The target is an ImmA/IrrE family metallo-endopeptidase from Kocuria, possibly a single domain of it: MFGPWAITHERGIEVIRLPLRHLSGYTDGRRIWLDQHLTATEARCTLTHELIHLARGHDQHQPPAVEDRVRADTARLLVPWAAITAQAGSQLNTWHLA

The starting binder is a nanobody, numbered sequentially along its chain: QVQLQESGGGLVQPGGSLRLSCAASGDISGIAYVGWYRQAPGHQRELVAVKLSDRFTEYTESVKGRFTISRDNARKMVYLQMNSLKPEDTAVYYCNAGRPRAGSEYGYNIQYWGQGTQVTVSS

Computed backbone of the complex, before any changes:
Amino acid sequence: MFGPWAITHERGIEVIRLPLRHLSGYTDGRRIWLDQHLTATEARCTLTHELIHLARGHDQHQPPAVEDRVRADTARLLVPWAAITAQAGSQLNTWHLA
Amino acid sequence: QVQLQESGGGLVQPGGSLRLSCAASGDISGIAYVGWYRQAPGHQRELVAVKLSDRFTEYTESVKGRFTISRDNARKMVYLQMNSLKPEDTAVYYCNAGRPRAGSEYGYNIQYWGQGTQVTVSS
């Protein structure tokens, strides 16, 4: 299973939990900030989303089409095809643009 | 390793302004965010403003448009400009900063807090 926390440790990416009001996560291209109130599942999803932004060199707000692609790629990493097929209509809906 | 000291609190009439200052000492190079919290009697400490980067600042809704957080790294200062003050802004205000904890999973951080400065808005 994809492990976003292991990637942060392996790559030396700093992740900081704090209260955020309008976002679940944020990246400036170097660090990742996550809302401290996310559940473990929400944090895993949000962290994966921010890691994809970081891997693609995004260090600021991205257009909606780019965000849609990042959300889709996040789902492909976290929700295996077999699980998606078995649960028809499952969606990731807990992360936000950083 | 980091110490924070607030100043600038006091008594002010509704509609007035105050600027809170927070002096940091020690090694601030790893600080990943700065912020202001407040606590009124009988309430939990609540976030007022947070600054993650030059491009990201967030405010609790009740202070948006009235309060401005800023940071001066050369002087090791954090500020909270508070305009159009209301009686419900009465609280002890705390300066806050955080940095990543080395080796931490799940994003736990080391936080630093000032001792607080009282702001009282009353006629």

The site centers on target residues Glu14 to Leu23, with Tyr26, Arg31 and Trp33 alongside, and extends to helical Trp5 and His9 and a loop bearing Asp59 and Gln60. All structures and outcomes here are computed, with no assay behind them.

The first candidate is Gly30Leu/Ser53Pro. Gly30 in CDR1 makes a backbone hydrogen bond to target Arg31, and Ser53 in CDR2 hydrogen-bonds to target Tyr26. The change seems to hurt predicted binding, and no reliable pose emerges. Proline lacks serine's hydroxyl, a plausible cost, though leucine may contribute.

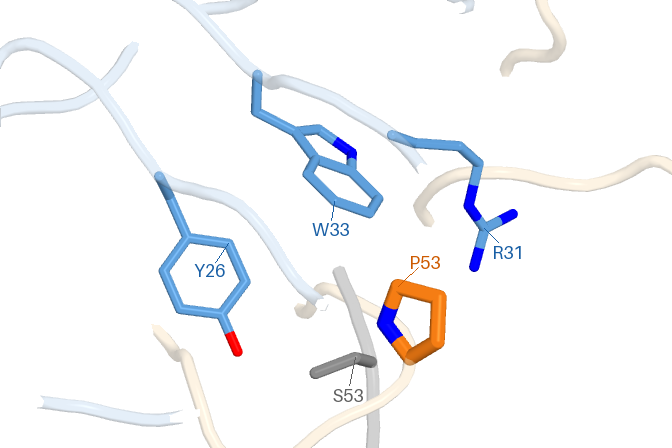
Ser53Pro near target Tyr26, Arg31 and Trp33, with the old side chain gray, the new one orange and target residues blue. The close-ups each come from a single predicted structure, whose polar contacts are dashed; the text follows the consensus of the predictions, so the two can differ.

Next is Tyr33Arg/Gly107Ile. Tyr33 in CDR1 rests against target Ile16 and Leu18, while Gly107 in CDR3 pairs its backbone with target Arg17. Carrying both, the binder is predicted to bind worse than the best design so far. Its placement is uncertain; arginine may suit the nonpolar surface poorly, or isoleucine may crowd the backbone pairing.

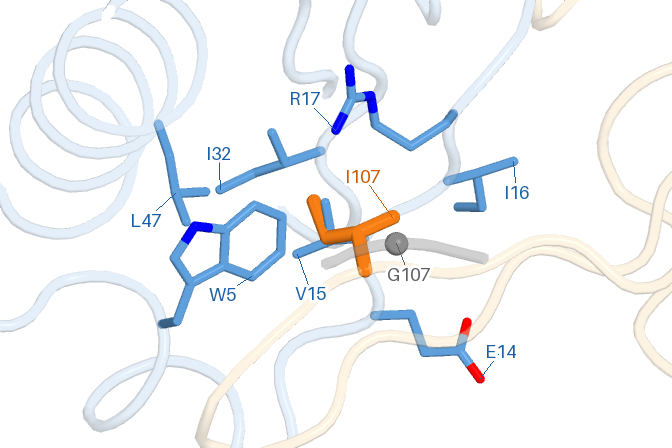
Gly107Ile overlaid on the earlier pose, near target Val15, Ile16 and Arg17.

Asn109Tyr replaces a CDR3 residue that lies against target Ile16 and hydrogen-bonds to the backbone of target Arg17. Following it, modelled binding is reduced, with no dependable pose. A large ring probably cannot reproduce the short amide's hydrogen bond.

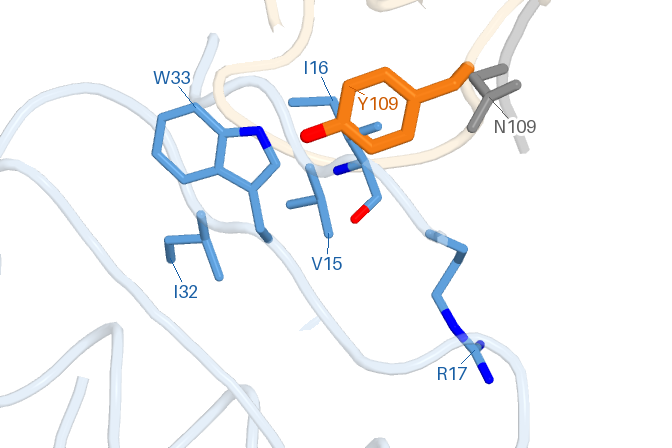
Asn109Tyr overlaid on the earlier pose, near target Ile16, Arg17 and Trp33.

In Glu58Asp/Glu105Pro, Glu58 of CDR2 starts out against target Leu20, Arg21 and His22, hydrogen-bonding to the backbone of the last two. Glu105 of CDR3 only grazes target Trp5. This candidate improves predicted binding and becomes the best design so far. Asp58 rests on target His22 and hydrogen-bonds to it, while Pro105 has no consistent contact. The shorter acid may fit better, or proline may stiffen CDR3; their effects are not separated.

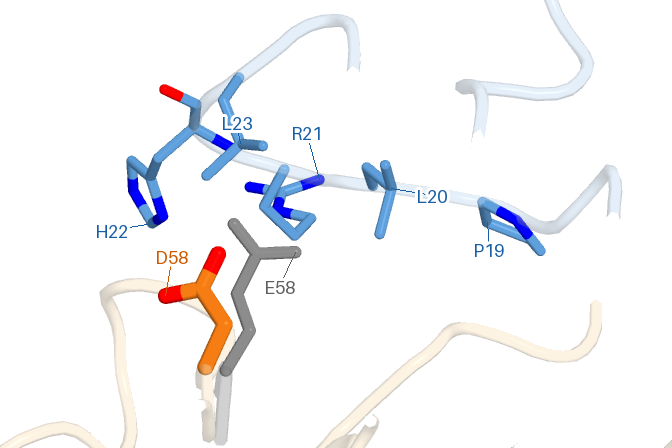
Glu58Asp beside target Leu20, Arg21 and His22.

Leu52Glu alters a CDR2 residue nestled among target Leu18, Leu20, Tyr26 and Trp33. Its predicted affinity sinks far below the best design so far, and the binder cannot be placed with confidence. Burying a carboxylate in this hydrophobic patch likely costs its hydration with little in return.

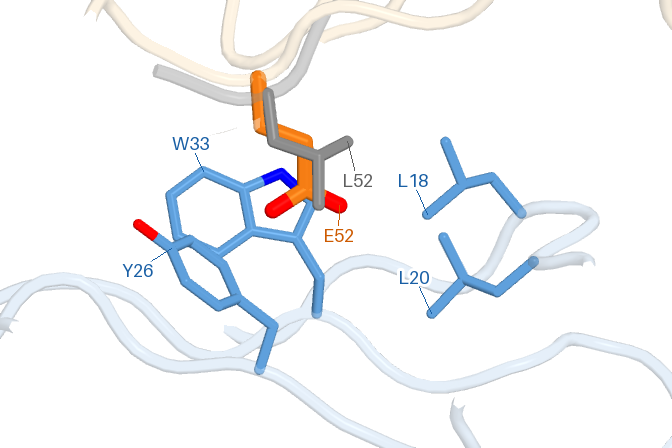
Leu52Glu overlaid on the earlier pose, among target Leu18, Leu20, Tyr26 and Trp33.

Arg55Ile/Phe56Leu changes two CDR2 neighbors. Arg55 forms a salt bridge and a hydrogen bond with target Asp59, and Phe56 leans on target Leu23 and Tyr26. With these replacements, recognition of the target is expected to deteriorate sharply. No trustworthy pose remains, and losing either the charge or the ring could explain it.

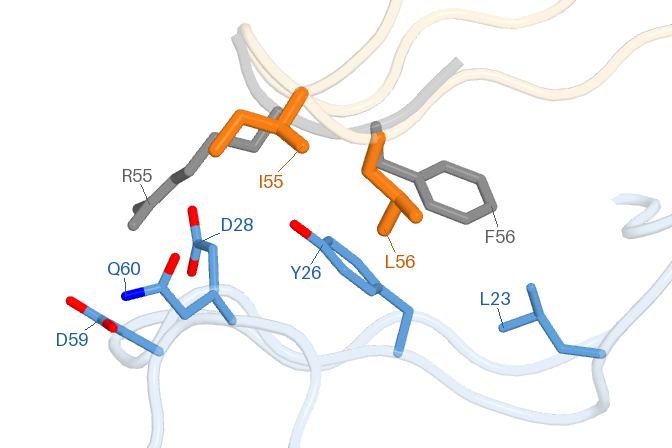
Arg55Ile/Phe56Leu overlaid on the earlier pose, near target Leu23, Tyr26, Asp59 and Gln60.

Phe56Ile tests the contact with target Leu23 and Tyr26 on its own. The change seems to hurt predicted binding badly, leaving the pose unresolved. Hydrophobicity alone appears insufficient, perhaps because a branched chain cannot cover the same surface as a flat ring.

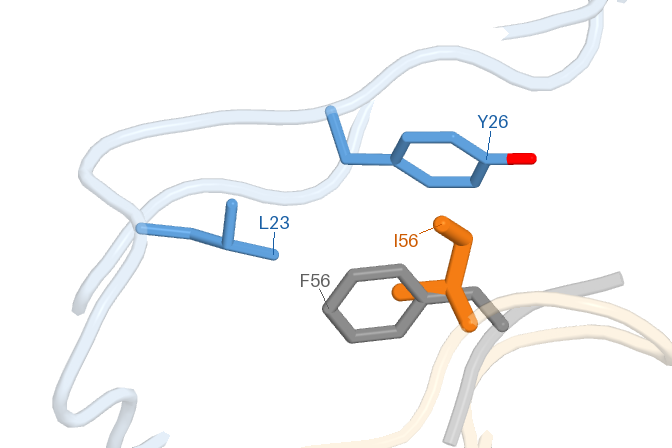
Phe56Ile beside target Leu23 and Tyr26.

Tyr33Met/Ser53Tyr revisits the ring on target Ile16 and Leu18 and the hydroxyl bonded to target Tyr26. Carrying this pair, the binder is predicted to bind far worse than the best design so far, without a settled pose. Methionine gives up a rigid packing face and tyrosine adds much bulk at 53; either could be responsible.

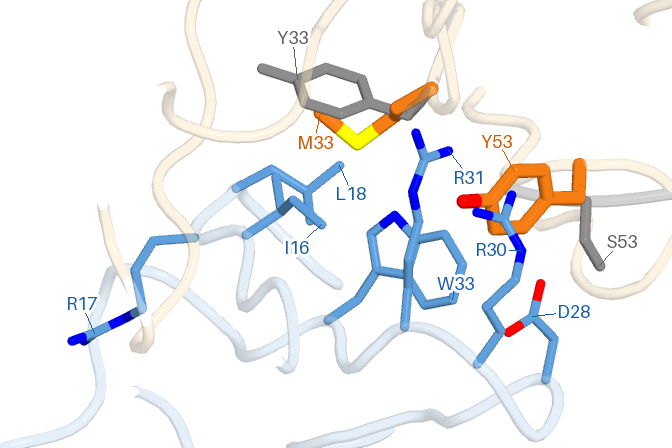
Tyr33Met/Ser53Tyr overlaid on the earlier pose, near target Ile16, Leu18, Arg31 and Trp33.

Tyr59Asp/Asn109Leu combines a CDR2 residue that brushes target Arg21 and His22 with the amide that meets target Ile16 and Arg17. Following these replacements, modelled binding is greatly reduced and the pose is unreliable. Leucine, like tyrosine earlier, removes the amide at 109, which suggests its hydrogen bond matters, although the binder's new Asp59 may share the blame.

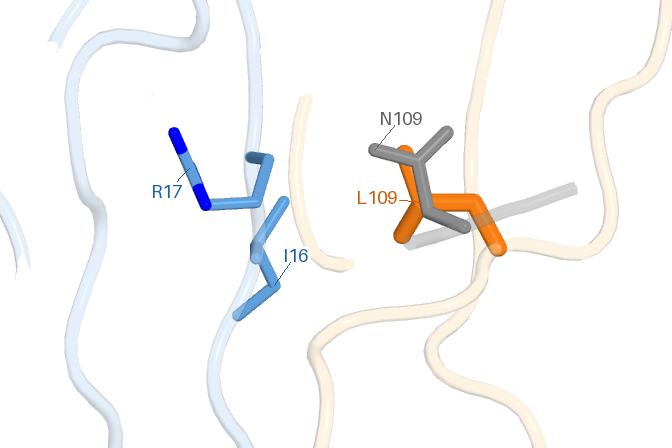
Asn109Leu beside target Ile16 and Arg17.

The next candidate, Tyr33His/Tyr59Arg, changes the tyrosine on target Ile16 and Leu18 and the one skimming target Arg21 and His22. It reduces predicted binding greatly, and no convincing arrangement appears. Histidine is a smaller, more polar ring, and arginine could repel target Arg21. Neither position is tested alone.

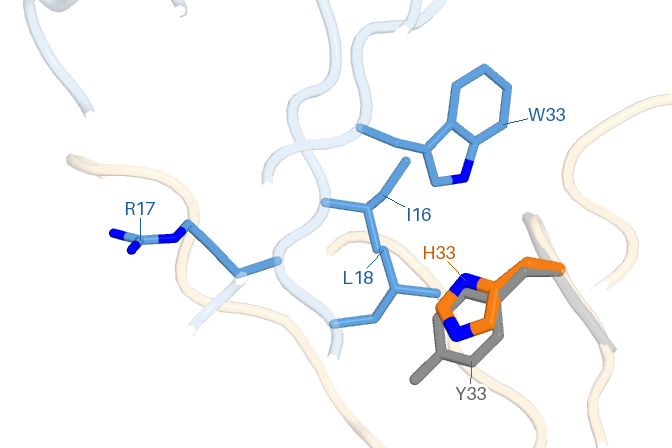
Tyr33His near target Ile16, Leu18 and Trp33.

Arg55Gly/Tyr108Ala trims the arginine paired with target Asp59 and a CDR3 tyrosine in light contact with target Arg17. Its computed affinity falls far below the best design so far, with no credible pose. Both replacements tried at 55 remove the salt bridge, making that a likely cause, but each comes with a second change.

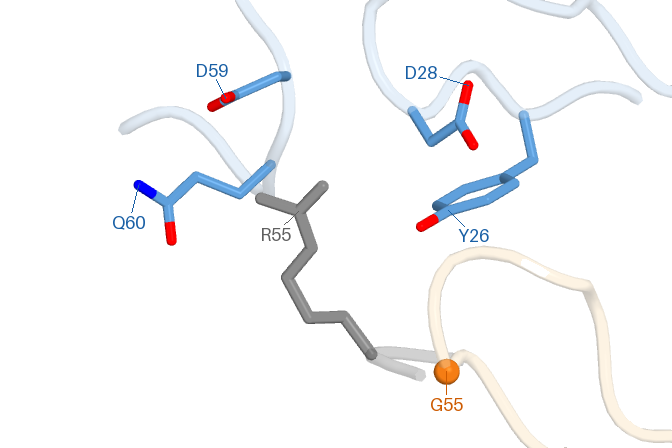
Arg55Gly overlaid on the earlier pose, near target Tyr26, Asp28, Asp59 and Gln60.

Ile31Glu replaces a CDR1 residue whose backbone hydrogen-bonds to target Arg31. With it, recognition is expected to deteriorate severely, and the binder's position becomes uncertain. Glutamate has the same backbone, so that contact does not explain the loss. The nonpolar side chain may help shape CDR1.

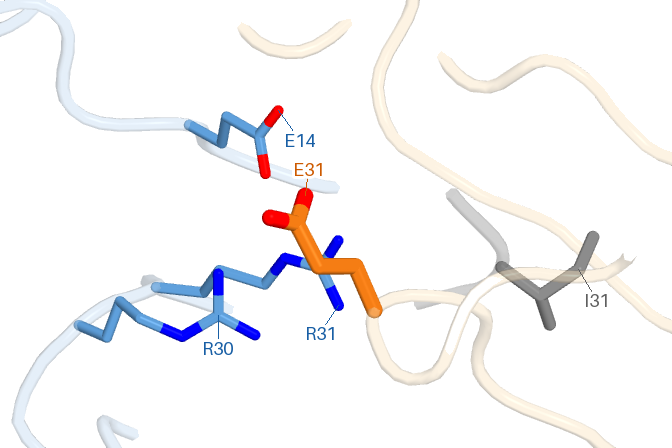
Ile31Glu overlaid on the earlier pose, near target Glu14, Arg30 and Arg31.

In Gly30Pro/Pro100His, Gly30 by now only grazes target Arg31, and Pro100 in CDR3 sits against target Glu14 and Ile16. The change seems to help predicted binding, and both replacements are carried forward. Pro30 still contacts target Arg31 lightly, while His100 lies against target Glu14 and hydrogen-bonds to the backbone of target Val15. That bond or a more rigid CDR1 could account for the gain.

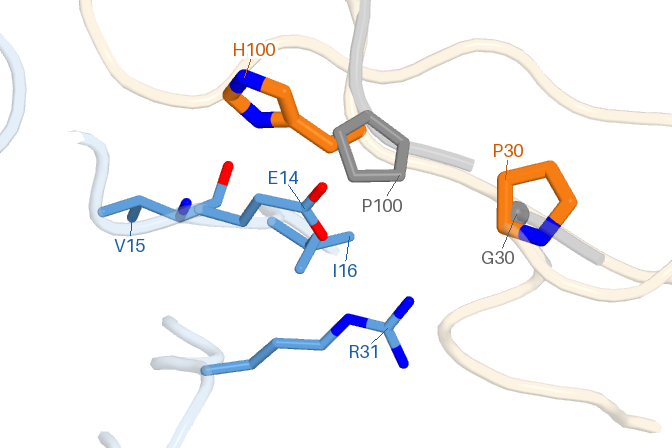
Gly30Pro/Pro100His near target Glu14, Val15, Ile16 and Arg31.

Asp58Gln/His100Pro replaces the acid bonded to target His22 and the histidine meeting target Glu14 and Val15. Carrying both, the binder is predicted to bind worse than the best design so far. Gln58 shifts to target Arg21, hydrogen-bonding to its backbone, and the binder's framework Leu47 loses contact with that arginine. Pro100 returns to target Glu14 and Ile16. The lost bonds to target His22 may matter, but the reversion at 100 confounds this.

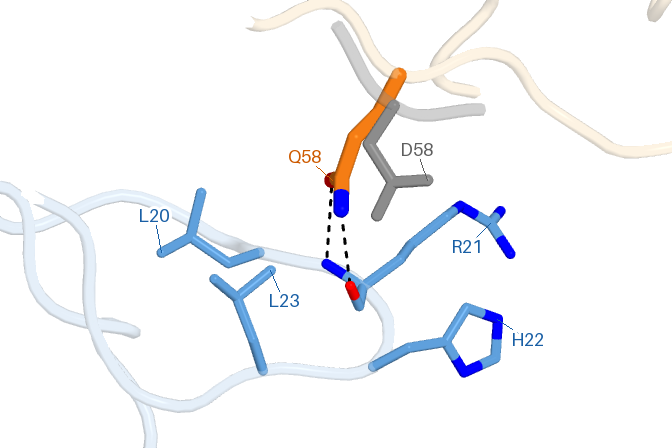
Asp58Gln beside target Leu20, Arg21 and His22.

Phe56His puts a different ring where phenylalanine meets target Leu23 and Tyr26. Following it, modelled binding is greatly reduced, even though His56 touches the same two residues. Taken with isoleucine and leucine, this suggests the position needs a ring that is both large and nonpolar.

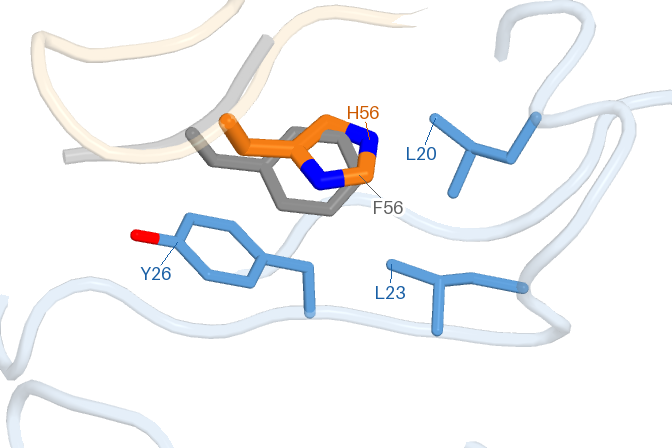
Phe56His near target Leu20, Leu23 and Tyr26.

Ile31Val shortens the residue whose backbone bonds to target Arg31. It does essentially nothing to predicted binding, so Ile31 stays. Val31 keeps the bond, while binder Arg55 gains contact with target Gln60 and binder Thr60 with target Arg21, to no net benefit. Set against glutamate, valine suggests that a branched, nonpolar side chain suffices.

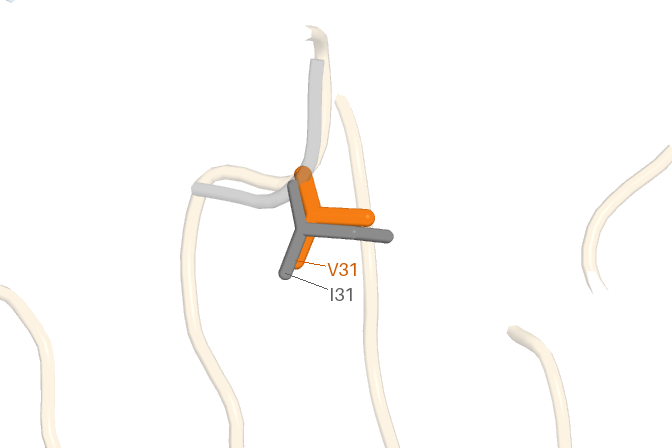
Ile31Val, with no target residue close enough to be drawn.

Tyr108Gly removes the side chain of a residue that only brushes target Arg17. Its predicted affinity rises above the best design so far, and it is kept. Gly108 pairs its backbone with those of target Val15 and Arg17. In exchange, the binder loses the His100 bond to Val15, the Gly107 bond to Arg17 and the Asn109 packing on Ile16. Glycine's flexibility probably lets CDR3 settle along the target strand. Alanine may lack that freedom, or its effect may have been masked by Arg55Gly.

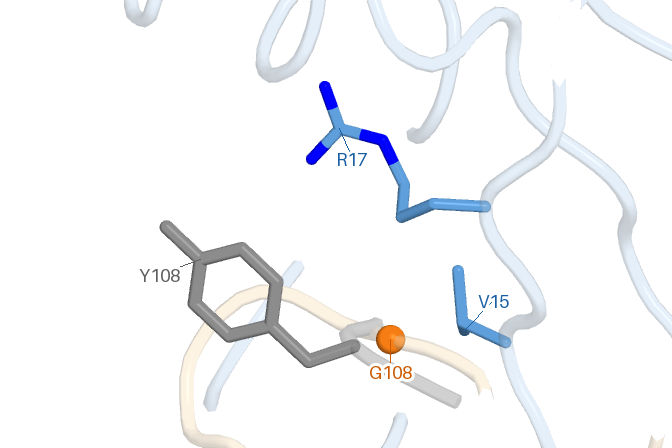
Tyr108Gly beside target Val15 and Arg17.

The best design overall carries Gly30Pro/Glu58Asp/Pro100His/Glu105Pro/Tyr108Gly. It is predicted to bind far better than the start, with moderate confidence in its interface. Its sequence is: QVQLQESGGGLVQPGGSLRLSCAASGDISPIAYVGWYRQAPGHQRELVAVKLSDRFTDYTESVKGRFTISRDNARKMVYLQMNSLKPEDTAVYYCNAGRHRAGSPYGGNIQYWGQGTQVTVSS

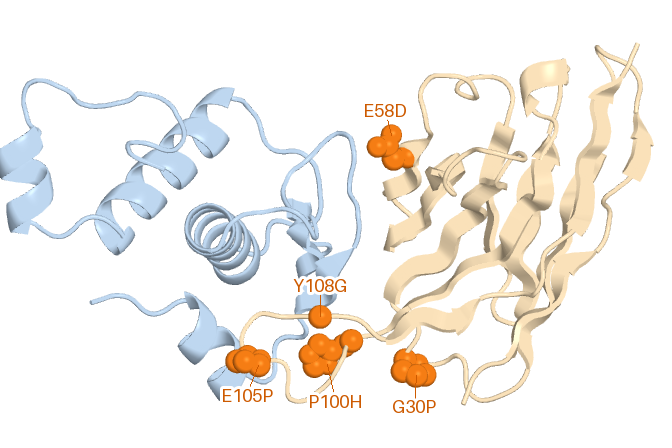
The final complex, with the target pale blue, the binder pale orange and side chains differing from the start as orange spheres.

The predictions favor a binder that covers this target's hydrophobic surface and hydrogen-bonds to its strand backbone. The clearest preferences are Leu52 on target Leu18, Leu20, Tyr26 and Trp33, Phe56 on target Leu23 and Tyr26, and isoleucine or valine at binder position 31. In CDR3, they favor a flexible Gly108 against target Val15 and Arg17 and the small amide of Asn109 bonded to the Arg17 backbone.

Support is weaker for residues changed only in pairs: aromatic Tyr33 on target Ile16 and Leu18, small polar Ser53 at target Tyr26, positive Arg55 at target Asp59, the short acid Asp58 at target His22, His100 at target Glu14, and prolines at binder positions 30 and 105. In the binder, the predictions argue against an acid at 31 or 52, an aliphatic chain or polar ring at 56, and a bulky substitute for the amide at 109.